The binder covered one face of a β-sheet in the target, the UPF0102 protein UZ11_BCD004000653 from Bacteroidota, along with the sheet's edge and neighbouring loops.

Target sequence: MKSNRLIGEKGESIACQYLIEHGYTLLERNWTVGHKEIDIICKDDDLYVFVEVKTRKVLKQGLPEESISEQKIKSVTDAALIFLEDKKYKDIRFDVISIILKNESQFELLHIKDAFY

Starting binder, a 69-residue minibinder: RRRRRRRRIFVTVIASSGRTFTFSFSEPVFRELLRAGGTSRRRLLRDLGLSEEAQSLLDRFFRYFAPFF

Here is the predicted structure of the unmutated complex.
């Protein structure tokens, strides 16, 4: 009965809190345009940062089999450009935050800056 | 148009204890960490001189998420 939606929502909440604690300004969460979605949009000072969040539970399965496709990268990049159509910016960054949920209160987090372009 | 440059990939990892580790890798080293199989990845992490805790933490993340990247 527990859904992957709830796991993903917990991971995204952890990622948002991490970003706030590290000085980012949150702008959007689960921002959607057409069939495209960006998990988190934030700013690091004047830099727009688009964040993909991936969450897994420890010991739920052996090795993970999911991959980020070139289609996913293009989808996120296209969505970012749409978000920015009416905004002034000099540079942007695409980050990944990966989260391993160890139990109800413990997690591990990895943040990769400038993960793709 | 954005130009690709030789750059460091900056990674922050937070352990379940709350300890924070920050690393930078050259892009080739980072790509090798993503591509390498378990034994080769662990050897590379050891050769980078990281603590055993950092090695274990990074190995776990790459194992769980390498296909994602």
């Amino acid at each position: 009965m527990k859904s992957n939606r709830l796991i993903g929502e917990k991971g995204e909440s952890i990622a948002c809190q991490y970003l706030i604690e590290h000085g980012y300004t949150l702008l959007e969460r689960n921002w959607t345009v057409g069939h495209k979605e960006i998990d988190i949009i934030c700013k690091d000072d004047d830099l727009y940062v688009f964040v993909e969040v991936k969450t897994r539970k420890v010991l739920k399965q052996g090795l993970p089999e999911e991959s980020i496709s070139e289609q996913k990268i293009k989808s996120v990049t296209d969505a970012a450009l749409i978000f920015l159509e009416d905004k002034k910016y000099k540079d942007i960054r695409f980050d990944v935050i990966s989260i391993i949920l160890k139990n109800e209160s413990q997690f591990e987090l990895l943040h990769i800056k400038d993960a793709f372009y | 148009r954005r130009r690709r440059r030789r750059r460091r990939i900056f990674v922050t990892v937070i352990a379940s204890s709350g300890r924070t580790f920050t690393f930078s890798f050259s892009e080739p080293v980072f790509r090798e960490l993503l591509r390498a199989g378990g034994t080769s990845r662990r050897r590379l992490l050891r050769d980078l001189g990281l603590s055993e805790e950092a090695q274990s933490l990074l190995d776990r993340f790459f194992r769980y998420f390498a296909p994602f990247f």

The binder's first strand paired with the target's edge strand, through backbone hydrogen bonds to Leu109, His111 and Lys113. Its third helix lay across target Ser98, Ile100, Glu108 and Leu110, and its arginine-rich N-terminus reached target Asp114 and Tyr117.

Nothing was tested at the bench: the structures and all effects on binding were model predictions. Each round made one or more swaps in the template, the best design so far.

## Round 1: Phe10

Swapping phenylalanine 10 to arginine left predicted binding essentially unchanged. This strand residue kept its backbone hydrogen bond to target Lys113, a bond that needs no particular side chain. The arginine also lay against Lys113, but brought positive charge near both it and target Arg93. The template kept phenylalanine.

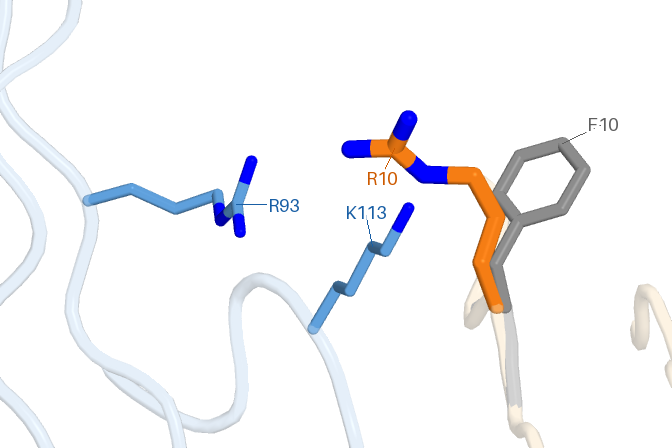
Phenylalanine 10 to arginine beside target Arg93 and Lys113, with the old side chain gray, the new one orange and target residues blue. Here and below, any dashes link polar atoms that lie close in one sampled model; the text goes by what most predictions agree on, which may be fewer bonds.

## Round 2: Tyr64, Phe65 and Phe69

Three swaps, tyrosine 64 to alanine, phenylalanine 65 to leucine and phenylalanine 69 to glutamine, together raised predicted affinity. In the third helix, Tyr64 had touched target Arg56, Val58 and Ile100, whereas alanine touched only Arg56. Leu65 kept only target Ser98 from phenylalanine's broad footprint, and Gln69, in the tail, gave up target Val96 and Ile112.

The bulky rings may have crowded this surface, but no single swap could take the credit. All three entered the template.

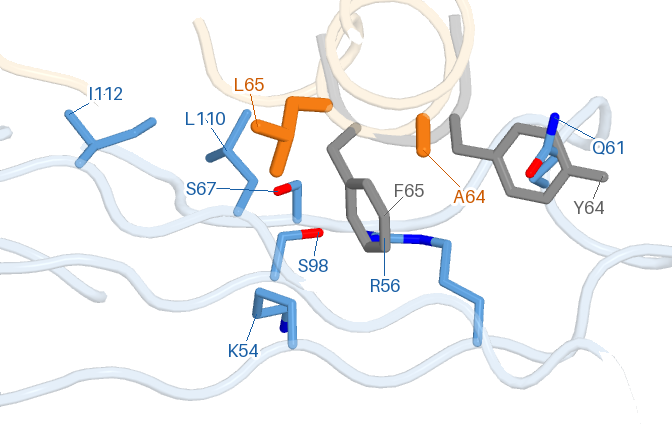
Tyrosine 64 to alanine and phenylalanine 65 to leucine, with target residues including Lys54, Arg56 and Ser98.

## Round 3: Arg2, Arg4 and Glu27

With arginine 2 to methionine, arginine 4 to phenylalanine and glutamate 27 to aspartate, the design scored below the template. Position 2 made no lasting contact either way. Arg4 lost its packing on target Tyr117, which Glu27 in the first helix had only grazed, and the salt bridge to target Asp114 passed from binder Arg7 to Arg6. The N-terminal loop may have been unsettled, and the swaps were dropped.

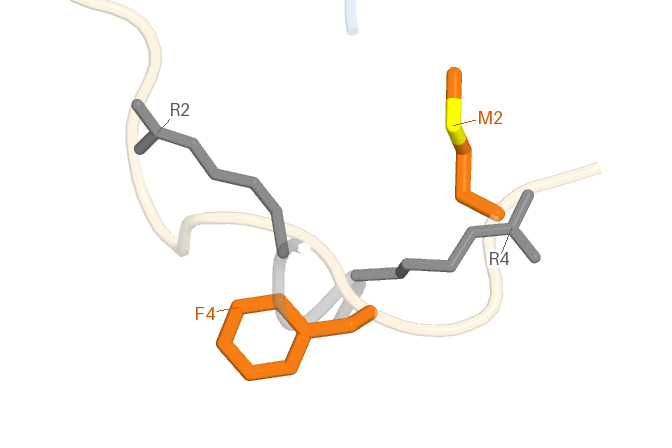
Arginine 2 to methionine and arginine 4 to phenylalanine, the old binder overlaid on the new pose, with no target residue near enough to draw.

## Round 4: Phe61

Predicted binding was improved by swapping phenylalanine 61 to histidine. From the third helix, phenylalanine had rested on target Ser98, Ile99, Ile100, Glu108, Leu109 and Leu110. Histidine kept all of these and added hydrogen bonds to Ser98 and Glu108, while binder Leu65 gained target Lys54 and Val96.

A compact ring with polar nitrogens probably suited a patch where a hydroxyl and a carboxylate sat among greasy side chains. His61 joined the template.

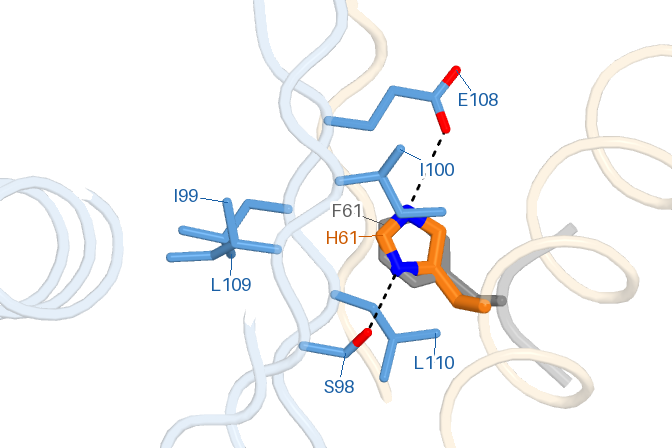
Phenylalanine 61 to histidine among target Ser98, Ile100, Glu108 and Leu110.

## Round 5: Arg7, Glu27 and Phe62

Predicted affinity fell with arginine 7 to histidine, glutamate 27 to serine and phenylalanine 62 to leucine. Arg7 had formed a salt bridge and a hydrogen bond with target Asp114 and leaned on Tyr117. Histidine, shorter and mostly neutral, did none of this. Positions 27 and 62 hardly met the target before or after, so the lost arginine was a plausible cause, though untested alone. None was kept.

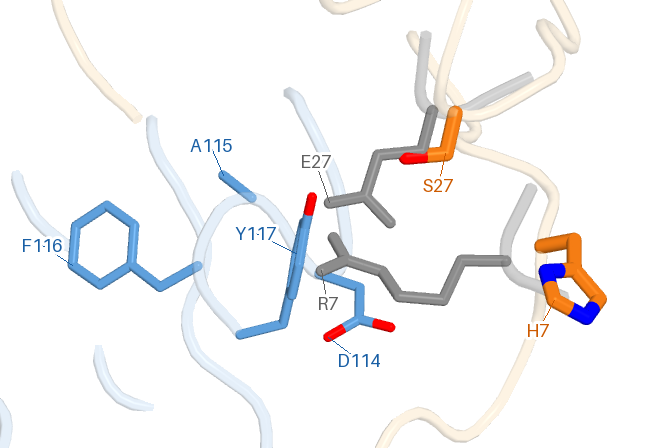
Arginine 7 to histidine and glutamate 27 to serine, near target Asp114 and Tyr117.

## Round 6: Phe62

Phenylalanine 62 to tyrosine scored far below the template and was discarded. Both rings, in the third helix, only brushed target Ile112, so the contacts did not explain the drop. The added hydroxyl might have disturbed the binder's own packing.

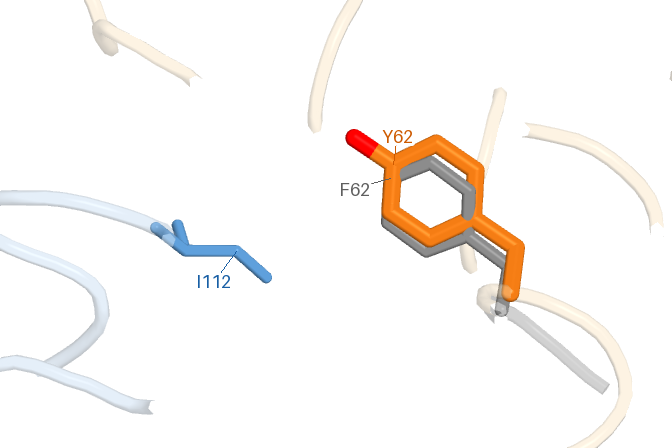
Phenylalanine 62 to tyrosine beside target Ile112.

## Round 7: Arg3

Arginine 3 to tyrosine made no real difference to predicted affinity. Arginine had lain against target Tyr117, while tyrosine just reached target Asp91. That loop contact seemed dispensable, and the template stayed as it was.

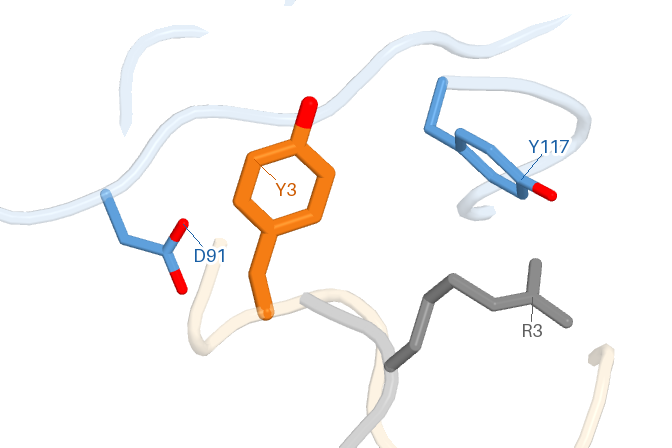
Arginine 3 to tyrosine near target Asp91 and Tyr117, the old binder overlaid on the new pose.

## Round 8: Ala66

After alanine 66 to glycine, the design was expected to be a stronger binder. Alanine had skimmed target Glu65 and Glu66, and glycine skimmed Ser67. Further along the tail, binder Gln69 gained backbone hydrogen bonds to target Ile68 and Glu70. Glycine permits backbone angles that are strained for other residues, which may have let the tail settle along the target. It was carried forward.

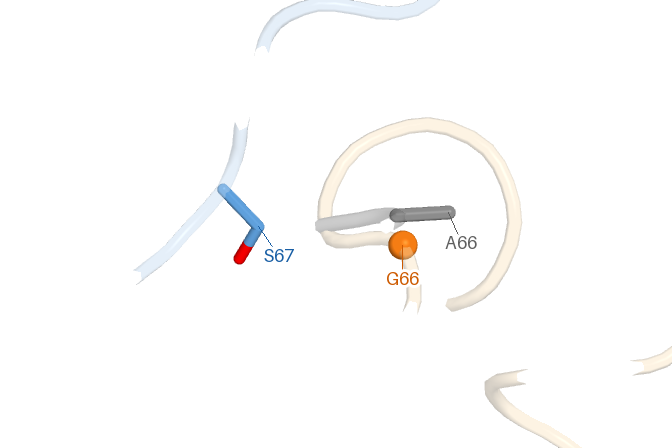
Alanine 66 to glycine next to target Ser67.

## Round 9: Gln69

Glutamine 69 to serine scored level with the template. The tail's last residue kept both backbone hydrogen bonds to target Ile68 and Glu70, suggesting that glutamine's longer side chain added little. The swap was not adopted.

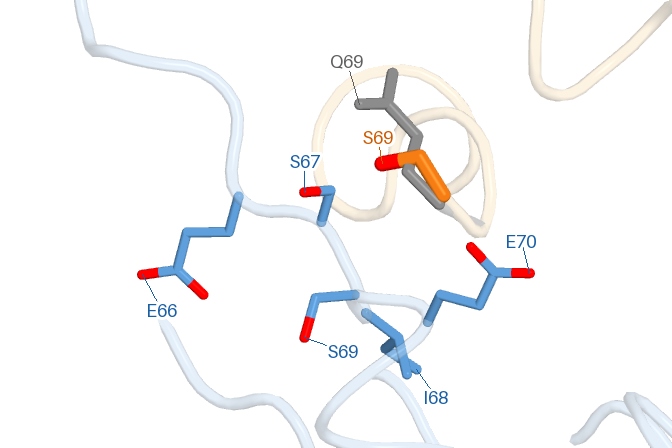
Glutamine 69 to serine beside target Ile68, Ser69 and Glu70.

## Round 10: Phe68

Predicted binding held steady with phenylalanine 68 to isoleucine. The smaller hydrophobic side chain still touched target Ile68 and Phe116 but lost Ala115. The tail also traded backbone bonds, gaining one from binder Pro67 to target Ile68 and losing Gln69's to target Glu70. A ring appeared unnecessary here, though the template retained it.

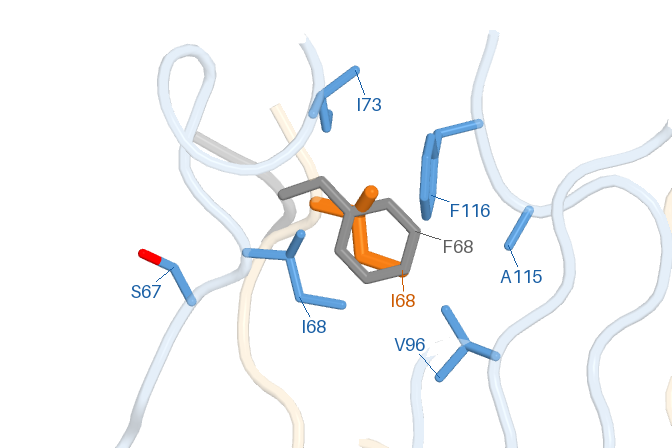
Phenylalanine 68 to isoleucine among target Ile68, Ala115 and Phe116.

## Round 11: Ala15

Alanine 15 to aspartate left predicted affinity about the same. Either residue, in the first strand, made only glancing contact with target Phe107 and Glu108, probably too little for the new charge to matter. Alanine stayed.

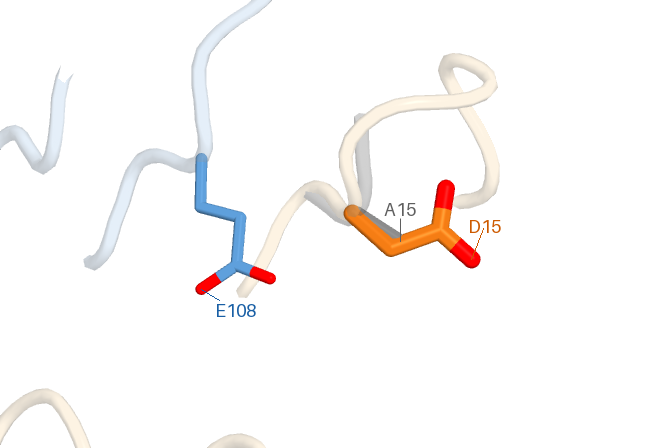
Alanine 15 to aspartate near target Glu108.

## Round 12: Ser16

With serine 16 to glutamate, predicted binding was again unchanged. Serine had sat at the fringe of the interface, in a loop. Glutamate formed a salt bridge with target Lys102 but also approached the negative Glu108, so attraction and repulsion may have cancelled. The template kept serine.

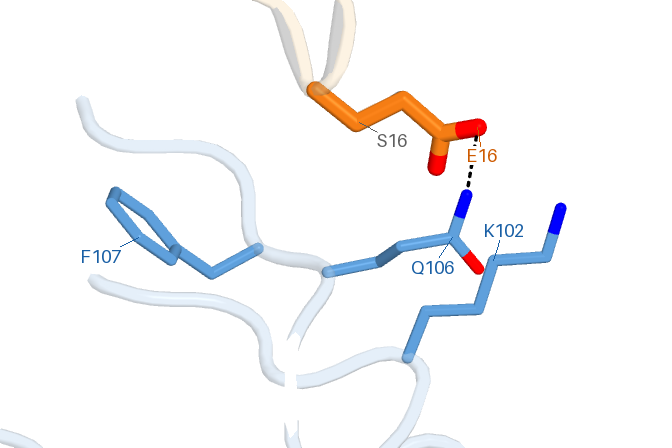
Serine 16 to glutamate near target Lys102, Gln106 and Phe107.

## Round 13: Arg4

Arginine 4 to alanine scored about even with the template and was set aside. By this stage Arg4 had no persistent contact with the target, and alanine made none, so shortening it apparently cost nothing.

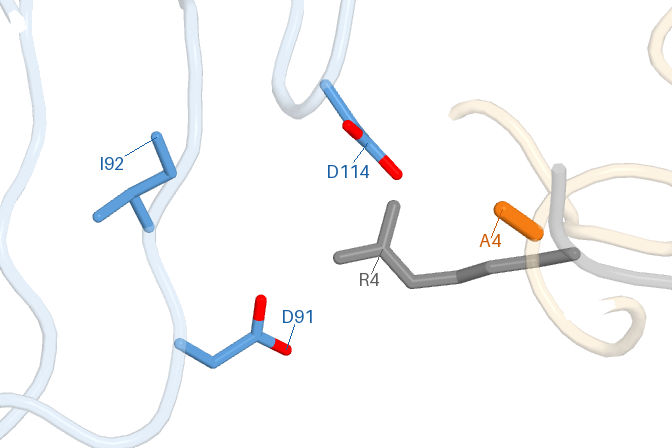
Arginine 4 to alanine, with target Asp91, Ile92 and Asp114.

## Round 14: His61

Predicted affinity fell steeply on swapping histidine 61 to tyrosine. Tyrosine covered much the same patch, but replaced histidine's hydrogen bonds to target Ser98 and Glu108 with bonds to the backbone of Glu108 and Leu109. Binder Leu65 also lost target Lys54, Val96 and Ser98. The longer side chain probably shifted the helix off its seat, and histidine remained.

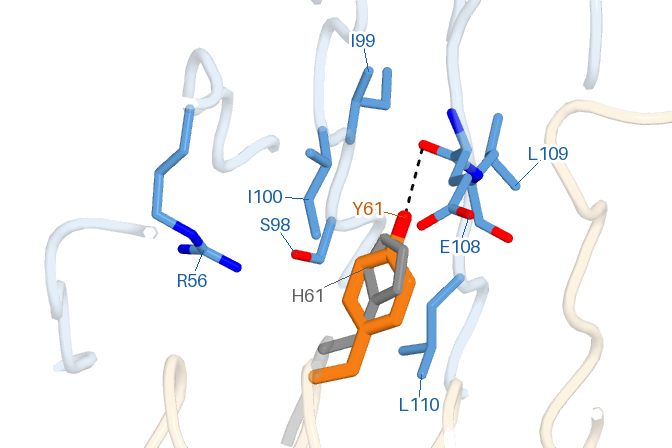
Histidine 61 to tyrosine among target Ser98, Ile100, Glu108 and Leu109.

## Round 15: Arg3, Ile14 and Arg63

Arginine 3 to isoleucine, isoleucine 14 to leucine and arginine 63 to glutamine together left predicted binding much as it was. Leu14 kept the strand's backbone bond to target Leu109, while its side chain moved from target Tyr18 and Leu109 to Phe107. Position 3 lost target Tyr117, and position 63 a faint contact with target Pro64. Preserved strand pairing may explain the tolerance. None was adopted.

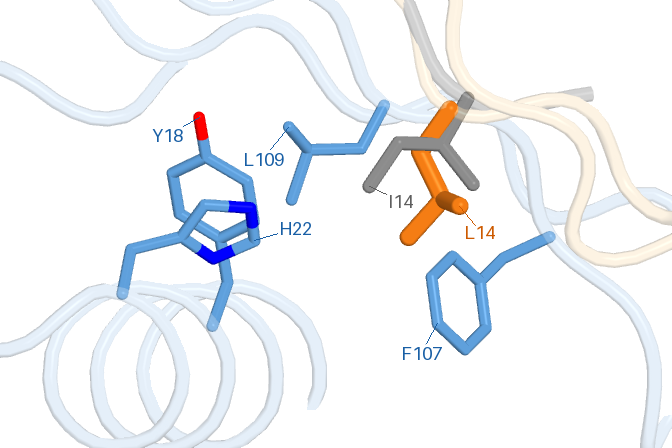
Isoleucine 14 to leucine among target Tyr18, His22, Phe107 and Leu109.

## Round 16: His61

Histidine 61 to threonine was expected to give a weaker binder. Threonine touched only target Leu110 and made neither of histidine's hydrogen bonds. New contacts nearby, binder Phe62 with target Leu110 and binder Ala64 with target Ile100, did not compensate. Although polar, threonine was probably too short to span the patch, and it was rejected.

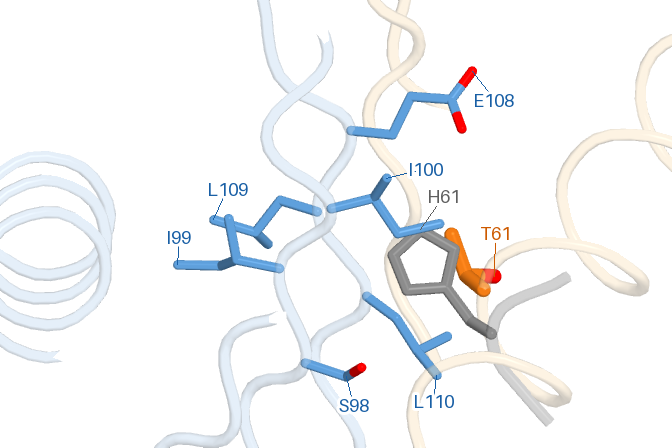
Histidine 61 to threonine, with target Ser98, Glu108 and Leu110.

## Round 17: Ala64

Alanine 64 to leucine brought no clear change in predicted affinity. Both side chains rested on target Arg56, so the extra bulk found no new partner. Binder Gln69 lost its backbone bonds to target Ile68 and Glu70, a warning against crediting those bonds alone for the gain in round 8. Alanine was retained.

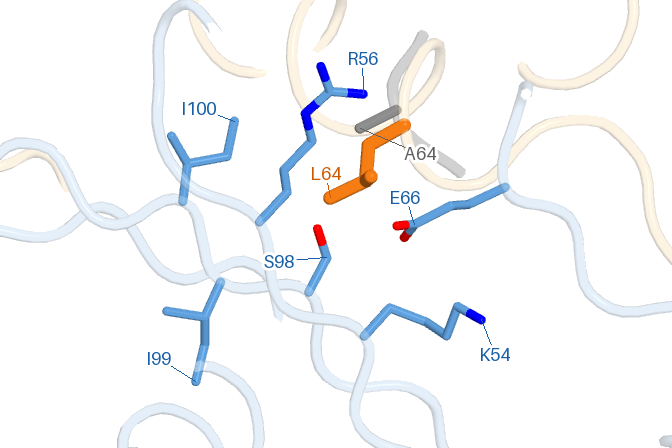
Alanine 64 to leucine near target Lys54, Arg56 and Ile100.

## Round 18: Thr12, Leu57 and Leu65

Predicted binding was greatly reduced by threonine 12 to valine, leucine 57 to isoleucine and leucine 65 to asparagine. The binder took up a different pose. Position 12 lost its backbone bond to target His111, and position 57 its packing on target Glu108. Asn65 hydrogen-bonded to Glu108, leaving the site on target Lys54, Val96 and Ser98 that leucine had filled. With both strand and helix altered, no one swap could be blamed, and all were dropped.

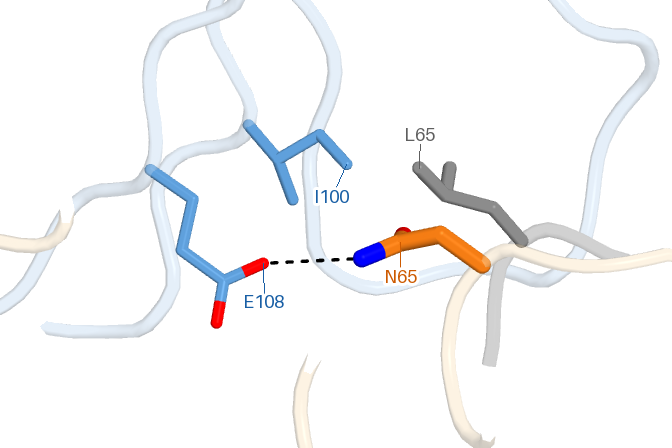
Leucine 65 to asparagine with target Ile100 and Glu108, the old binder overlaid on the new pose.

## The design and its target

The best design was the template from round 8: RRRRRRRRIFVTVIASSGRTFTFSFSEPVFRELLRAGGTSRRRLLRDLGLSEEAQSLLDRHFRALGPFQ

It carried His61, Ala64, Leu65, Gly66 and Gln69, scored far above the starting binder, and had a confidently predicted interface.

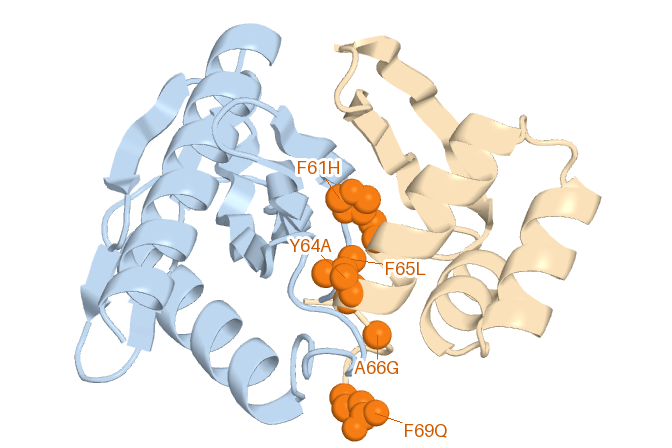
The final complex, with the target pale blue, the binder pale orange and side chains that differ from the start as orange spheres.

The predictions favored a binder whose residues 10, 12 and 14 paired with the target's edge strand, with Val11 and Val13 covering target Leu110. At binder position 61 they favored histidine, which both filled the patch and hydrogen-bonded to target Ser98 and Glu108. Phenylalanine there lacked those bonds, threonine seemed too short and tyrosine too long.

Beyond it, the favored pattern was alanine or leucine at 64, leucine at 65, flexible glycine at 66, a hydrophobic residue at 68 and a polar one at 69. Binder Arg7, facing target Asp114, looked worth keeping, whereas positions 3, 4, 15 and 16 tolerated single swaps. The things to avoid were tyrosine at 61 or 62, a return to the full set of aromatic rings at 64, 65 and 69, and the combined swaps at 12, 57 and 65 that displaced the binder.